Designing a nanobody against a DUF433 protein

A tryptophan on a short helix, surrounded by glutamates, is the most distinctive residue of this site on a DUF433 domain-containing protein from Phenylobacterium sp. The binder is a nanobody of 113 residues. All structures and outcomes here are computer predictions of how the two might fit, and none is measured.

The target sequence is: MPHDRIDINPRVMAGKPVIKGTRIPVEHLVRECAHGPPEWVAEQYDGLTADDVRAALAYAADHLNANRPSHAAE

The starting nanobody is: QVQLQESGGGLVQAGGSLRLSCAASGNTELARSMGWYRQAPGKEREFVAAILSNGSTLYADSVKGRFTISRDNAKNTVYLQMNSLKPEDTAVYYCASRFRLYWGQGTQVTVSS

Computed backbone of the complex, before any changes:
Amino acid sequence: MPHDRIDINPRVMAGKPVIKGTRIPVEHLVRECAHGPPEWVAEQYDGLTADDVRAALAYAADHLNANRPSHAAE
Amino acid sequence: QVQLQESGGGLVQAGGSLRLSCAASGNTELARSMGWYRQAPGKEREFVAAILSNGSTLYADSVKGRFTISRDNAKNTVYLQMNSLKPEDTAVYYCASRFRLYWGQGTQVTVSS
Repeated sequence: MPHDRIDINPRVMAGKPVIKGTRIPVEHLVRECAHGPPEWVAEQYDGLTADDVRAALAYAADHLNANRPSHAAE
Repeated sequence: QVQLQESGGGLVQAGGSLRLSCAASGNTELARSMGWYRQAPGKEREFVAAILSNGSTLYADSVKGRFTISRDNAKNTVYLQMNSLKPEDTAVYYCASRFRLYWGQGTQVTVSS
């Protein structure tokens, strides 16, 4: 699934994944979700929606489960 | 800076009700949205309920239908009406401001069987 709400640009937060159009790092939103639902987390940022927070979670989950270049063929 | 003061805790029998209050003072711009958390002995603090700046309410699944959060903007006070209480609801209840920057001291709720 594409991550349309996520942006990676070397000139923004040193290339860390952020919510598109913002400087809010995906990793920061993921940490905040340990302490409340997406609507509560989004409330902390002007202009951020619960869907943006859910997009950050989806991106992070895919990053953890991404197919890495495999060295296991050996 | 905002100061938060919880009140209304106590001992109640299972099936009973309590109403918690959280009064905010100081820089109340940080208290436009408020959340309730709870911590039982030996457990991590967990989300219970929140009321957002637009008035929307959120609840943990474990309390939906039993707890109601509300706000009195004139008094800068948020309430948690807790009905049909269960022993599992026993915990220290904390209110928290937007950004979780400020917390109250907590109020003990004990539900006996």

Numbering runs sequentially along each chain, without an antibody scheme. The tryptophan is the target's W40, and the nanobody starts out against it with framework residues Y37 and F47 and CDR2 residues A50, L52 and L58. Every change is made in the nanobody, and each variant is built on and compared with the reference, the best design so far.

Would L to K at position 52, A to I at position 96 and R to G at position 100 leave the nanobody a weaker or a stronger binder? Much weaker, by prediction, with no reliable pose. In the reference, L52 lies against the target's W40 and E43, A96 grazes W40, and R100 in CDR3 forms a salt bridge with the target's E32. Lysine is less hydrophobic than leucine and glycine cannot form a salt bridge, so there are several plausible causes.

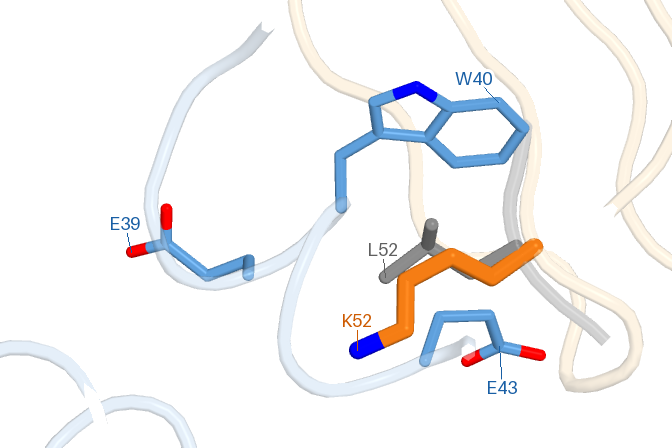
L to K at position 52, overlaid on the earlier pose near target E39, W40 and E43, with the old side chain gray, the new one orange and the target's residues blue. These views use one predicted model apiece and draw its polar contacts as dashes; only those that persist from model to model count as bonds in the text.

Is a variant with G to R at position 35, L to Y at position 58 and S to E at position 97 a better binder than the reference? No, it is predicted to be far poorer, and its placement is uncertain. The nanobody's G35 and S97 only brush the target's W40, while L58 covers P37, E39 and W40. Larger side chains may crowd the tryptophan, and an added glutamate may be unwelcome on this acidic surface.

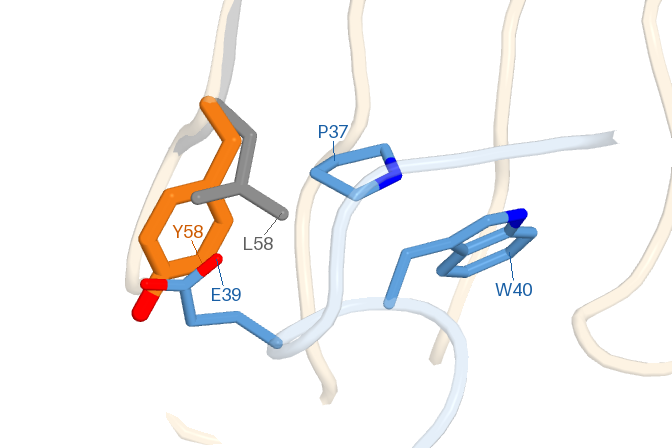
L to Y at position 58, overlaid on the earlier pose near target P37, E39 and W40.

Would M to N at position 34, R to V at position 98 and F to Y at position 99 tighten or loosen the grip? Tighten it, the model predicts, and this variant becomes the reference. Where F99 met only the target's Q44, Y99 lies against E32, H35, G36, W40, V41 and Q44, and hydrogen-bonds to the backbone at E32, H35 and G36.

That may outweigh the losses: V98 gives up the arginine's bonds to the target's E43 and D46, and R100 loses its salt bridge. N34 skims W40 just as methionine did. The tyrosine is the likeliest contributor, though the three changes arrive together.

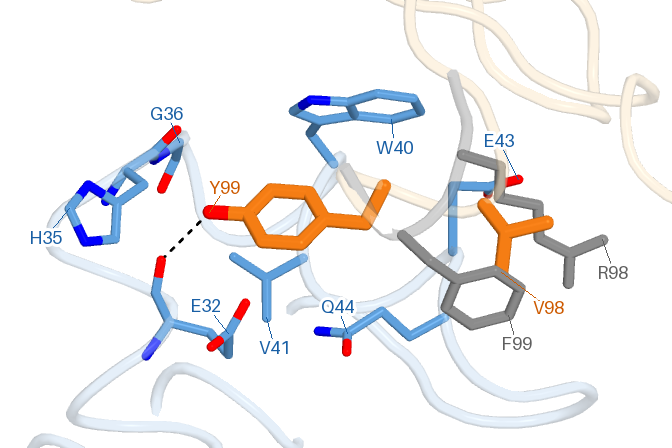
F to Y at position 99 and R to V at position 98, with target E32, H35, G36, W40, V41, E43 and Q44.

Is binding lost with E to S at position 29 and R to K at position 32? No, predicted binding improves, and both changes are kept. Position 29 in CDR1 has no lasting contact either way, and K32 drops the arginine's salt bridge to the target's D46. Elsewhere, Y99 trades its backbone bonds at E32 and G36 for another hydrogen bond to the target's E32, and R100 regains its salt bridge there. Any benefit seems indirect.

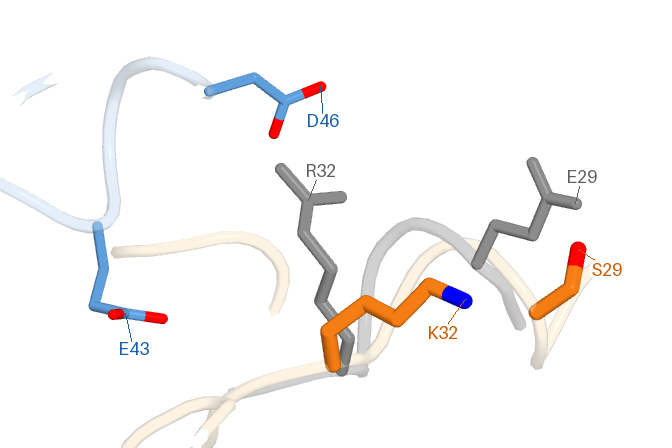
R to K at position 32 and E to S at position 29, with target E43 and D46.

Suppose we change G to L at position 35, S to A at position 53 and R to N at position 100: does binding improve or decline? The prediction is a steep decline, with no dependable pose. Alanine lacks the hydroxyl with which S53 bonds to the target's E43, and asparagine lacks the charge that pairs R100 with E32. Leucine also adds bulk beside W40.

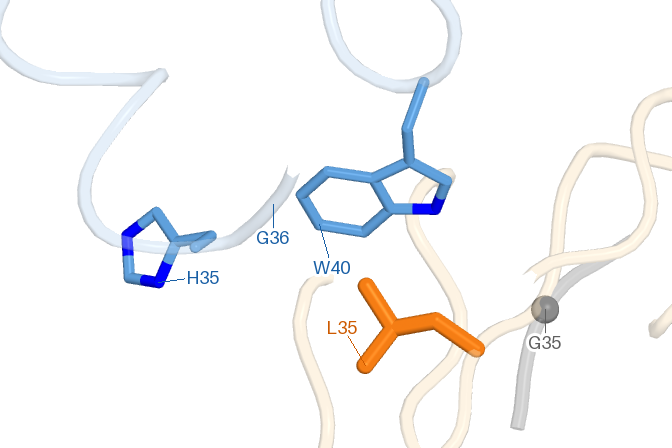
G to L at position 35, with target H35, G36 and W40.

Does a variant with S to P at position 33, A to V at position 50 and Y to N at position 99 outdo the reference? No, it is expected to bind far less well, and the model cannot place it. Proline cannot donate the hydrogen bond that S33 makes to the target's E43, and valine needs more room than A50 against W40. Asparagine is probably too short to reach across E32, W40, V41 and Q44 as Y99 does.

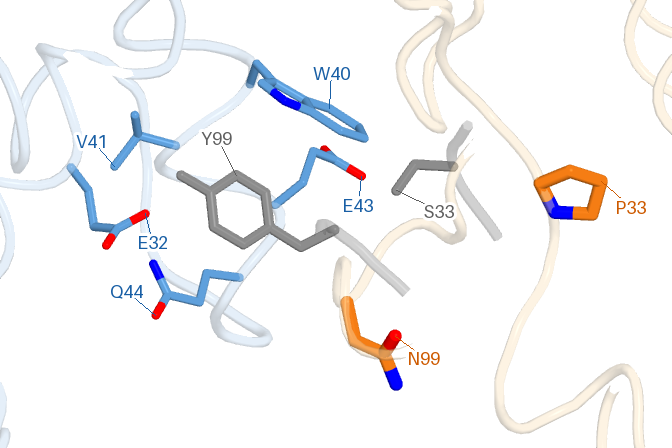
Y to N at position 99 and S to P at position 33, overlaid on the earlier pose near target E32, W40, V41, E43 and Q44.

Do N to S at position 34, Y to R at position 99 and R to K at position 100 strengthen or weaken the hold? They weaken it greatly in the prediction. R99 finds the target's Q44 and a salt bridge with D46, but leaves E32, W40 and V41. K100 loses E32 and H35 and only grazes Q44, while S34 still skims W40. Positive charge alone seems a poor substitute for the original fit.

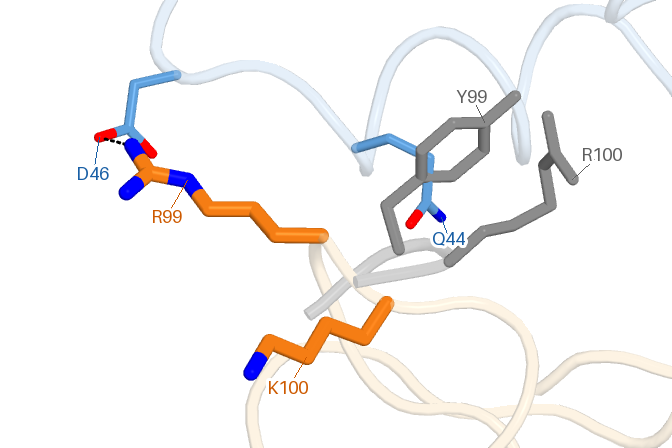
Y to R at position 99 and R to K at position 100, with the old binder overlaid on the new pose near target Q44 and D46.

Does binding decline with G to R at position 35, L to G at position 52 and L to Y at position 58? Yes, predicted binding falls steeply and no clear pose emerges. Both leucines rest on the target's E39 and W40. Glycine at 52 would leave a gap there, while arginine at 35 and tyrosine at 58 may overfill their places.

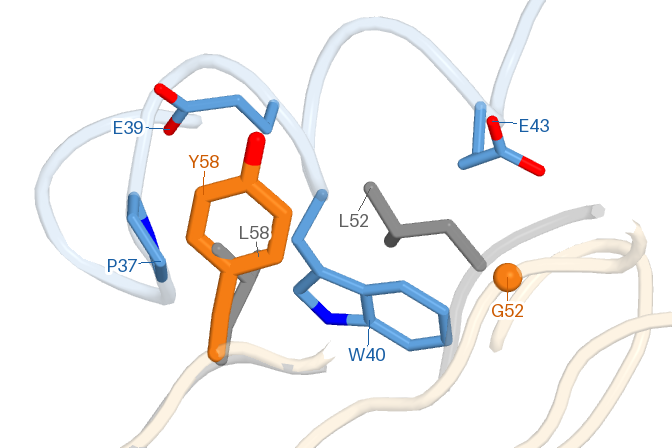
L to Y at position 58 and L to G at position 52, overlaid on the earlier pose near target P37, E39, W40 and E43.

What would L to F at position 58 and Y to R at position 99 do to binding? Make it much worse, the model suggests, leaving the pose in doubt. Arginine again replaces the ring that lies on the target's W40 and V41. The earlier R99 variant still had a pose, so phenylalanine may add trouble near P37, although the variants also differ elsewhere.

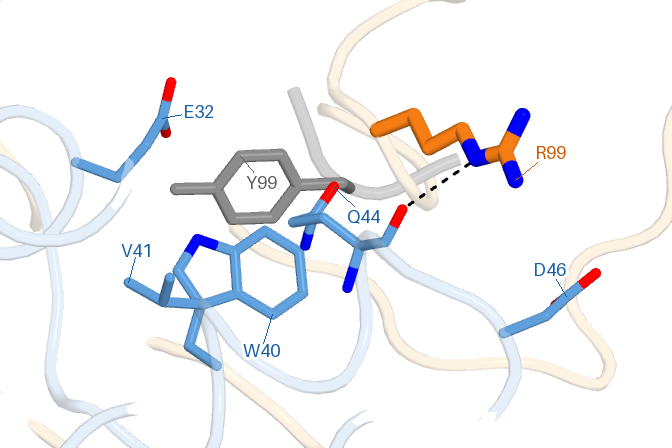
Y to R at position 99, with target E32, W40, V41, Q44 and D46.

Is the nanobody a better binder with A to I at position 31, L to V at position 58 and L to D at position 101? Yes, it is predicted to be better, and it takes over as the reference. The shorter V58 keeps the target's P37 but lets go of E39 and W40, and positions 31 and 101 make no lasting contact before or after. R100 now reaches W40, while Y99 stops packing against the target's E32 but keeps its hydrogen bond. These contacts do not clearly explain the gain.

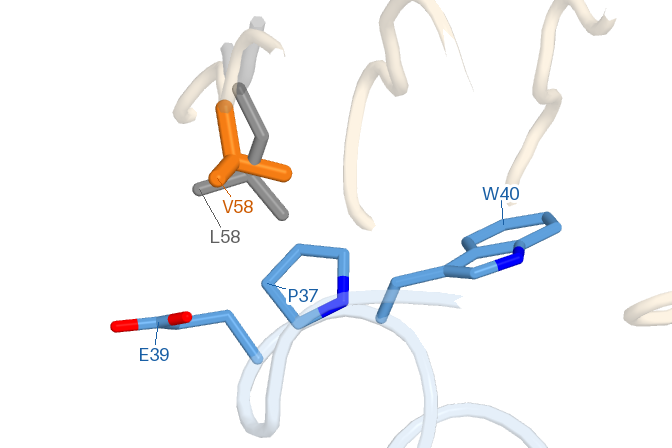
L to V at position 58, with target P37, E39 and W40.

Would S to N at position 33, A to T at position 50 and R to N at position 100 firm up or loosen the grip? Loosen it greatly, by prediction, with no settled pose. Asparagine can hydrogen-bond, but may not match the geometry of S33 at the target's E43. Threonine brings a polar branch against W40, and N100 cannot reproduce the arginine's salt bridge to E32 or its reach across H35 and W40.

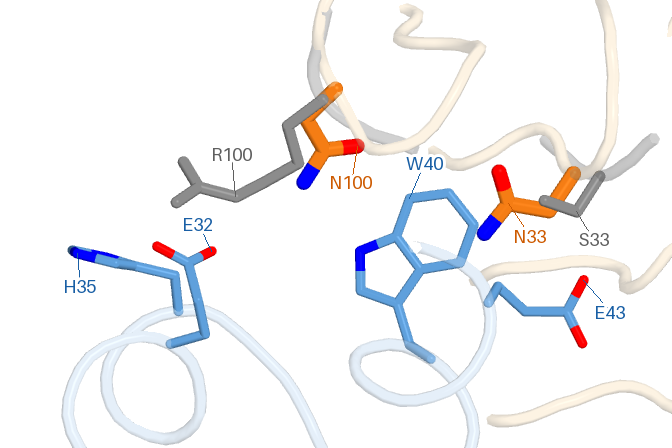
R to N at position 100 and S to N at position 33, overlaid on the earlier pose near target E32, H35, W40 and E43.

Is binding lost with V to L at position 58 and Y to F at position 99? Yes, the computed decline is large. L58 touches the target's E39 and W40 instead of P37. F99 loses E32, W40 and V41 and merely brushes Q44, and S33 loses its hydrogen bond to E43. Leucine served at 58 in earlier references, so the missing tyrosine hydroxyl is the stronger suspect.

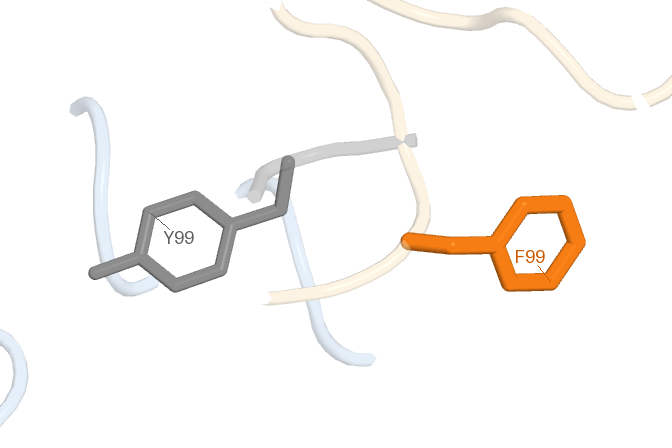
Y to F at position 99, with the old binder overlaid on the new pose and no target residue drawn.

If we change G to L at position 35, L to S at position 52 and S to N at position 53, does the nanobody bind more or less well? Far less well in the model, which finds no convincing pose. Serine offers little of the surface that L52 lays over the target's E39, W40 and E43. Asparagine may misalign the hydrogen bonds from position 53 to E43, and leucine at 35 may again crowd W40.

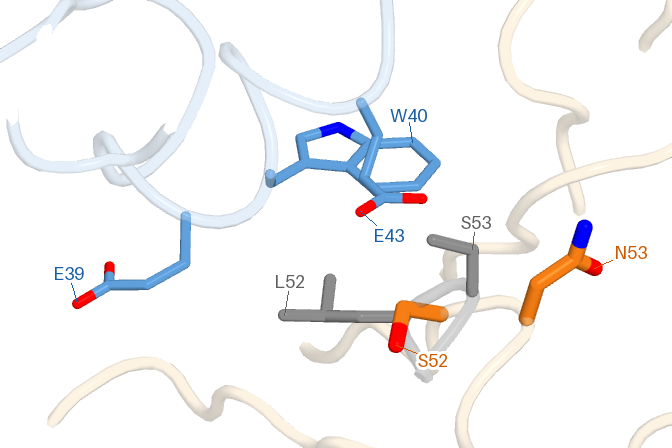
L to S at position 52 and S to N at position 53, overlaid on the earlier pose near target E39, W40 and E43.

Do K to R at position 32, N to S at position 34 and D to G at position 101 give a better binder than the reference? No, a far poorer one is predicted. Locally little happens: R32 grazes the target's E43 and D46, S34 still skims W40, and G101 stays clear. Yet the unchanged Y99 loses its hold on the target's E32, W40 and V41. This suggests that residues with little contact can influence how CDR3 sits.

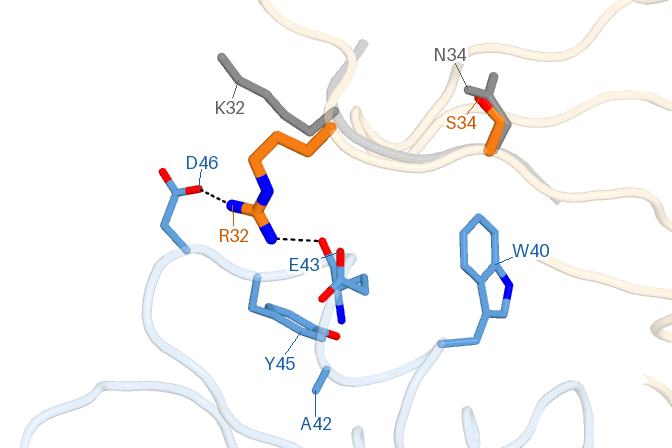
K to R at position 32 and N to S at position 34, with target W40, A42, E43, Y45 and D46.

Would L to F at position 52 and S to I at position 53 tighten or loosen the hold? Loosen it considerably, the model predicts, and the pose is uncertain. Isoleucine puts a nonpolar side chain where serine bonds to the target's E43. Phenylalanine stays hydrophobic, but its rigid ring may fit against W40 less well than leucine.

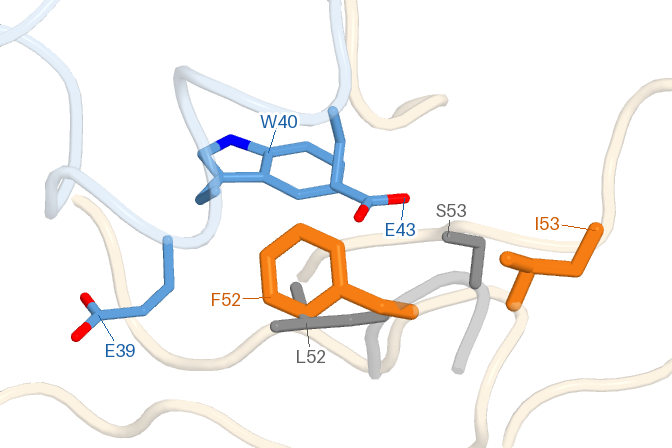
L to F at position 52 and S to I at position 53, overlaid on the earlier pose near target E39, W40 and E43.

Does binding suffer with N to Q at position 34, G to Y at position 35 and A to G at position 50? Yes, it is expected to drop sharply, with no trustworthy pose. All three positions border the target's W40. Tyrosine probably takes up space the tryptophan needs, glycine removes the methyl group resting on it, and the effect of glutamine is unclear.

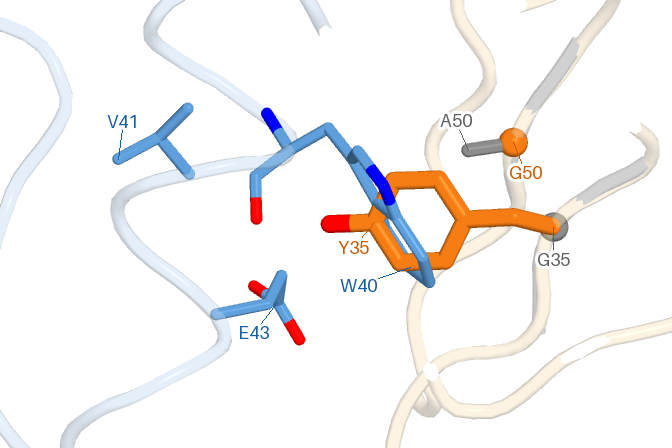
G to Y at position 35 and A to G at position 50, overlaid on the earlier pose near target W40, V41 and E43.

Would K to R at position 32, V to L at position 58 and Y to F at position 99 help or harm binding? They harm it greatly, by prediction. R32 gains bonds to the target's E43 and D46, and L58 covers P37, E39 and W40. But F99 retains only Q44, and R100 comes away from H35 and W40. The added contacts apparently cannot make up for those CDR3 losses.

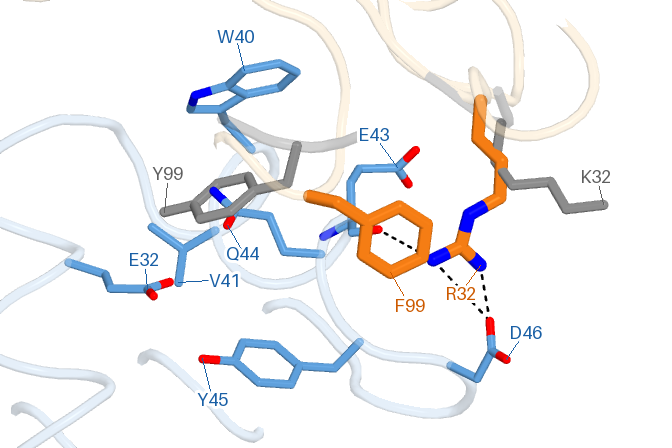
Y to F at position 99 and K to R at position 32, with target E32, W40, V41, E43, Q44, Y45 and D46.

Is a variant with N to K at position 34, G to I at position 35 and Y to K at position 99 better than the reference? No, it is predicted to be far poorer and cannot be placed with confidence. Lysine could in principle pair with the target's E32, but has no ring to lay on W40 and V41. The larger residues at 34 and 35 may also crowd the tryptophan.

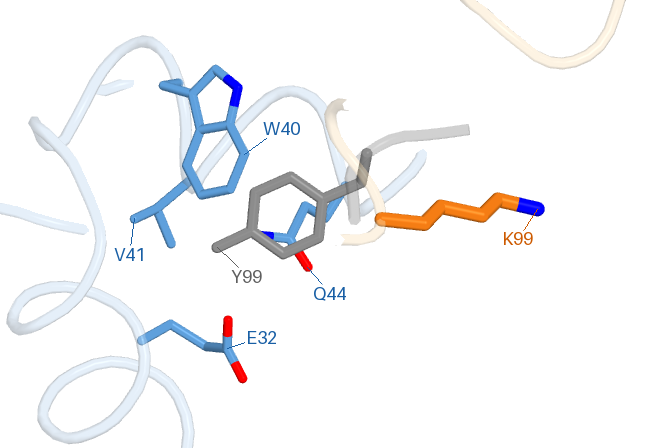
Y to K at position 99, with target E32, W40, V41 and Q44.

The best design is therefore the current reference, carrying S29, I31, K32, N34, V58, V98, Y99 and D101. It is predicted to bind far better than the start, and its interface is modelled with confidence.

Its sequence is: QVQLQESGGGLVQAGGSLRLSCAASGNTSLIKSNGWYRQAPGKEREFVAAILSNGSTVYADSVKGRFTISRDNAKNTVYLQMNSLKPEDTAVYYCASVYRDYWGQGTQVTVSS

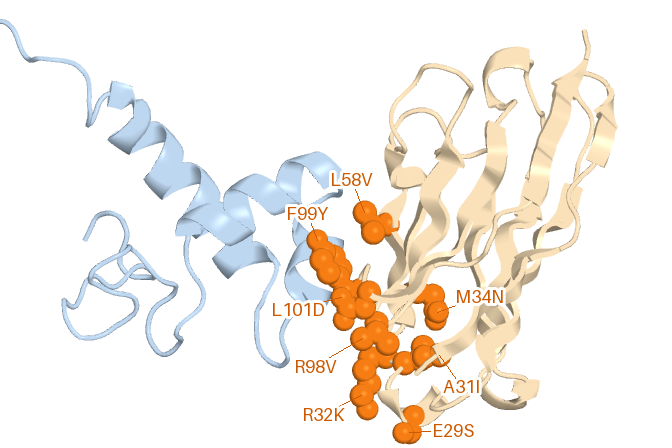
The whole final complex, with the target pale blue, the binder pale orange and side chains that differ from the start as orange spheres.

The predictions favor a binder that closely surrounds the target's W40. In the nanobody, that means aromatic Y37 and F47, which also reach the target's H35 and P37 respectively, a small A50, and a leucine at 52. They favor glycine at 35, since every variant with a larger residue there loses its pose. Valine at 58 is enough to cover the target's P37.

Around this core, the predictions favor serines at 33 and 53 to hydrogen-bond with the target's E43. They favor tyrosine at 99, bonding to the target's E32 while lying on W40, V41 and Q44, and arginine at 100, pairing with E32 and covering H35 and W40. They disfavor added bulk beside the tryptophan, loss of the tyrosine or its hydroxyl, and trading these contacts for a salt bridge to the target's D46. Because every variant combines changes, each of these preferences is an inference from the overall pattern.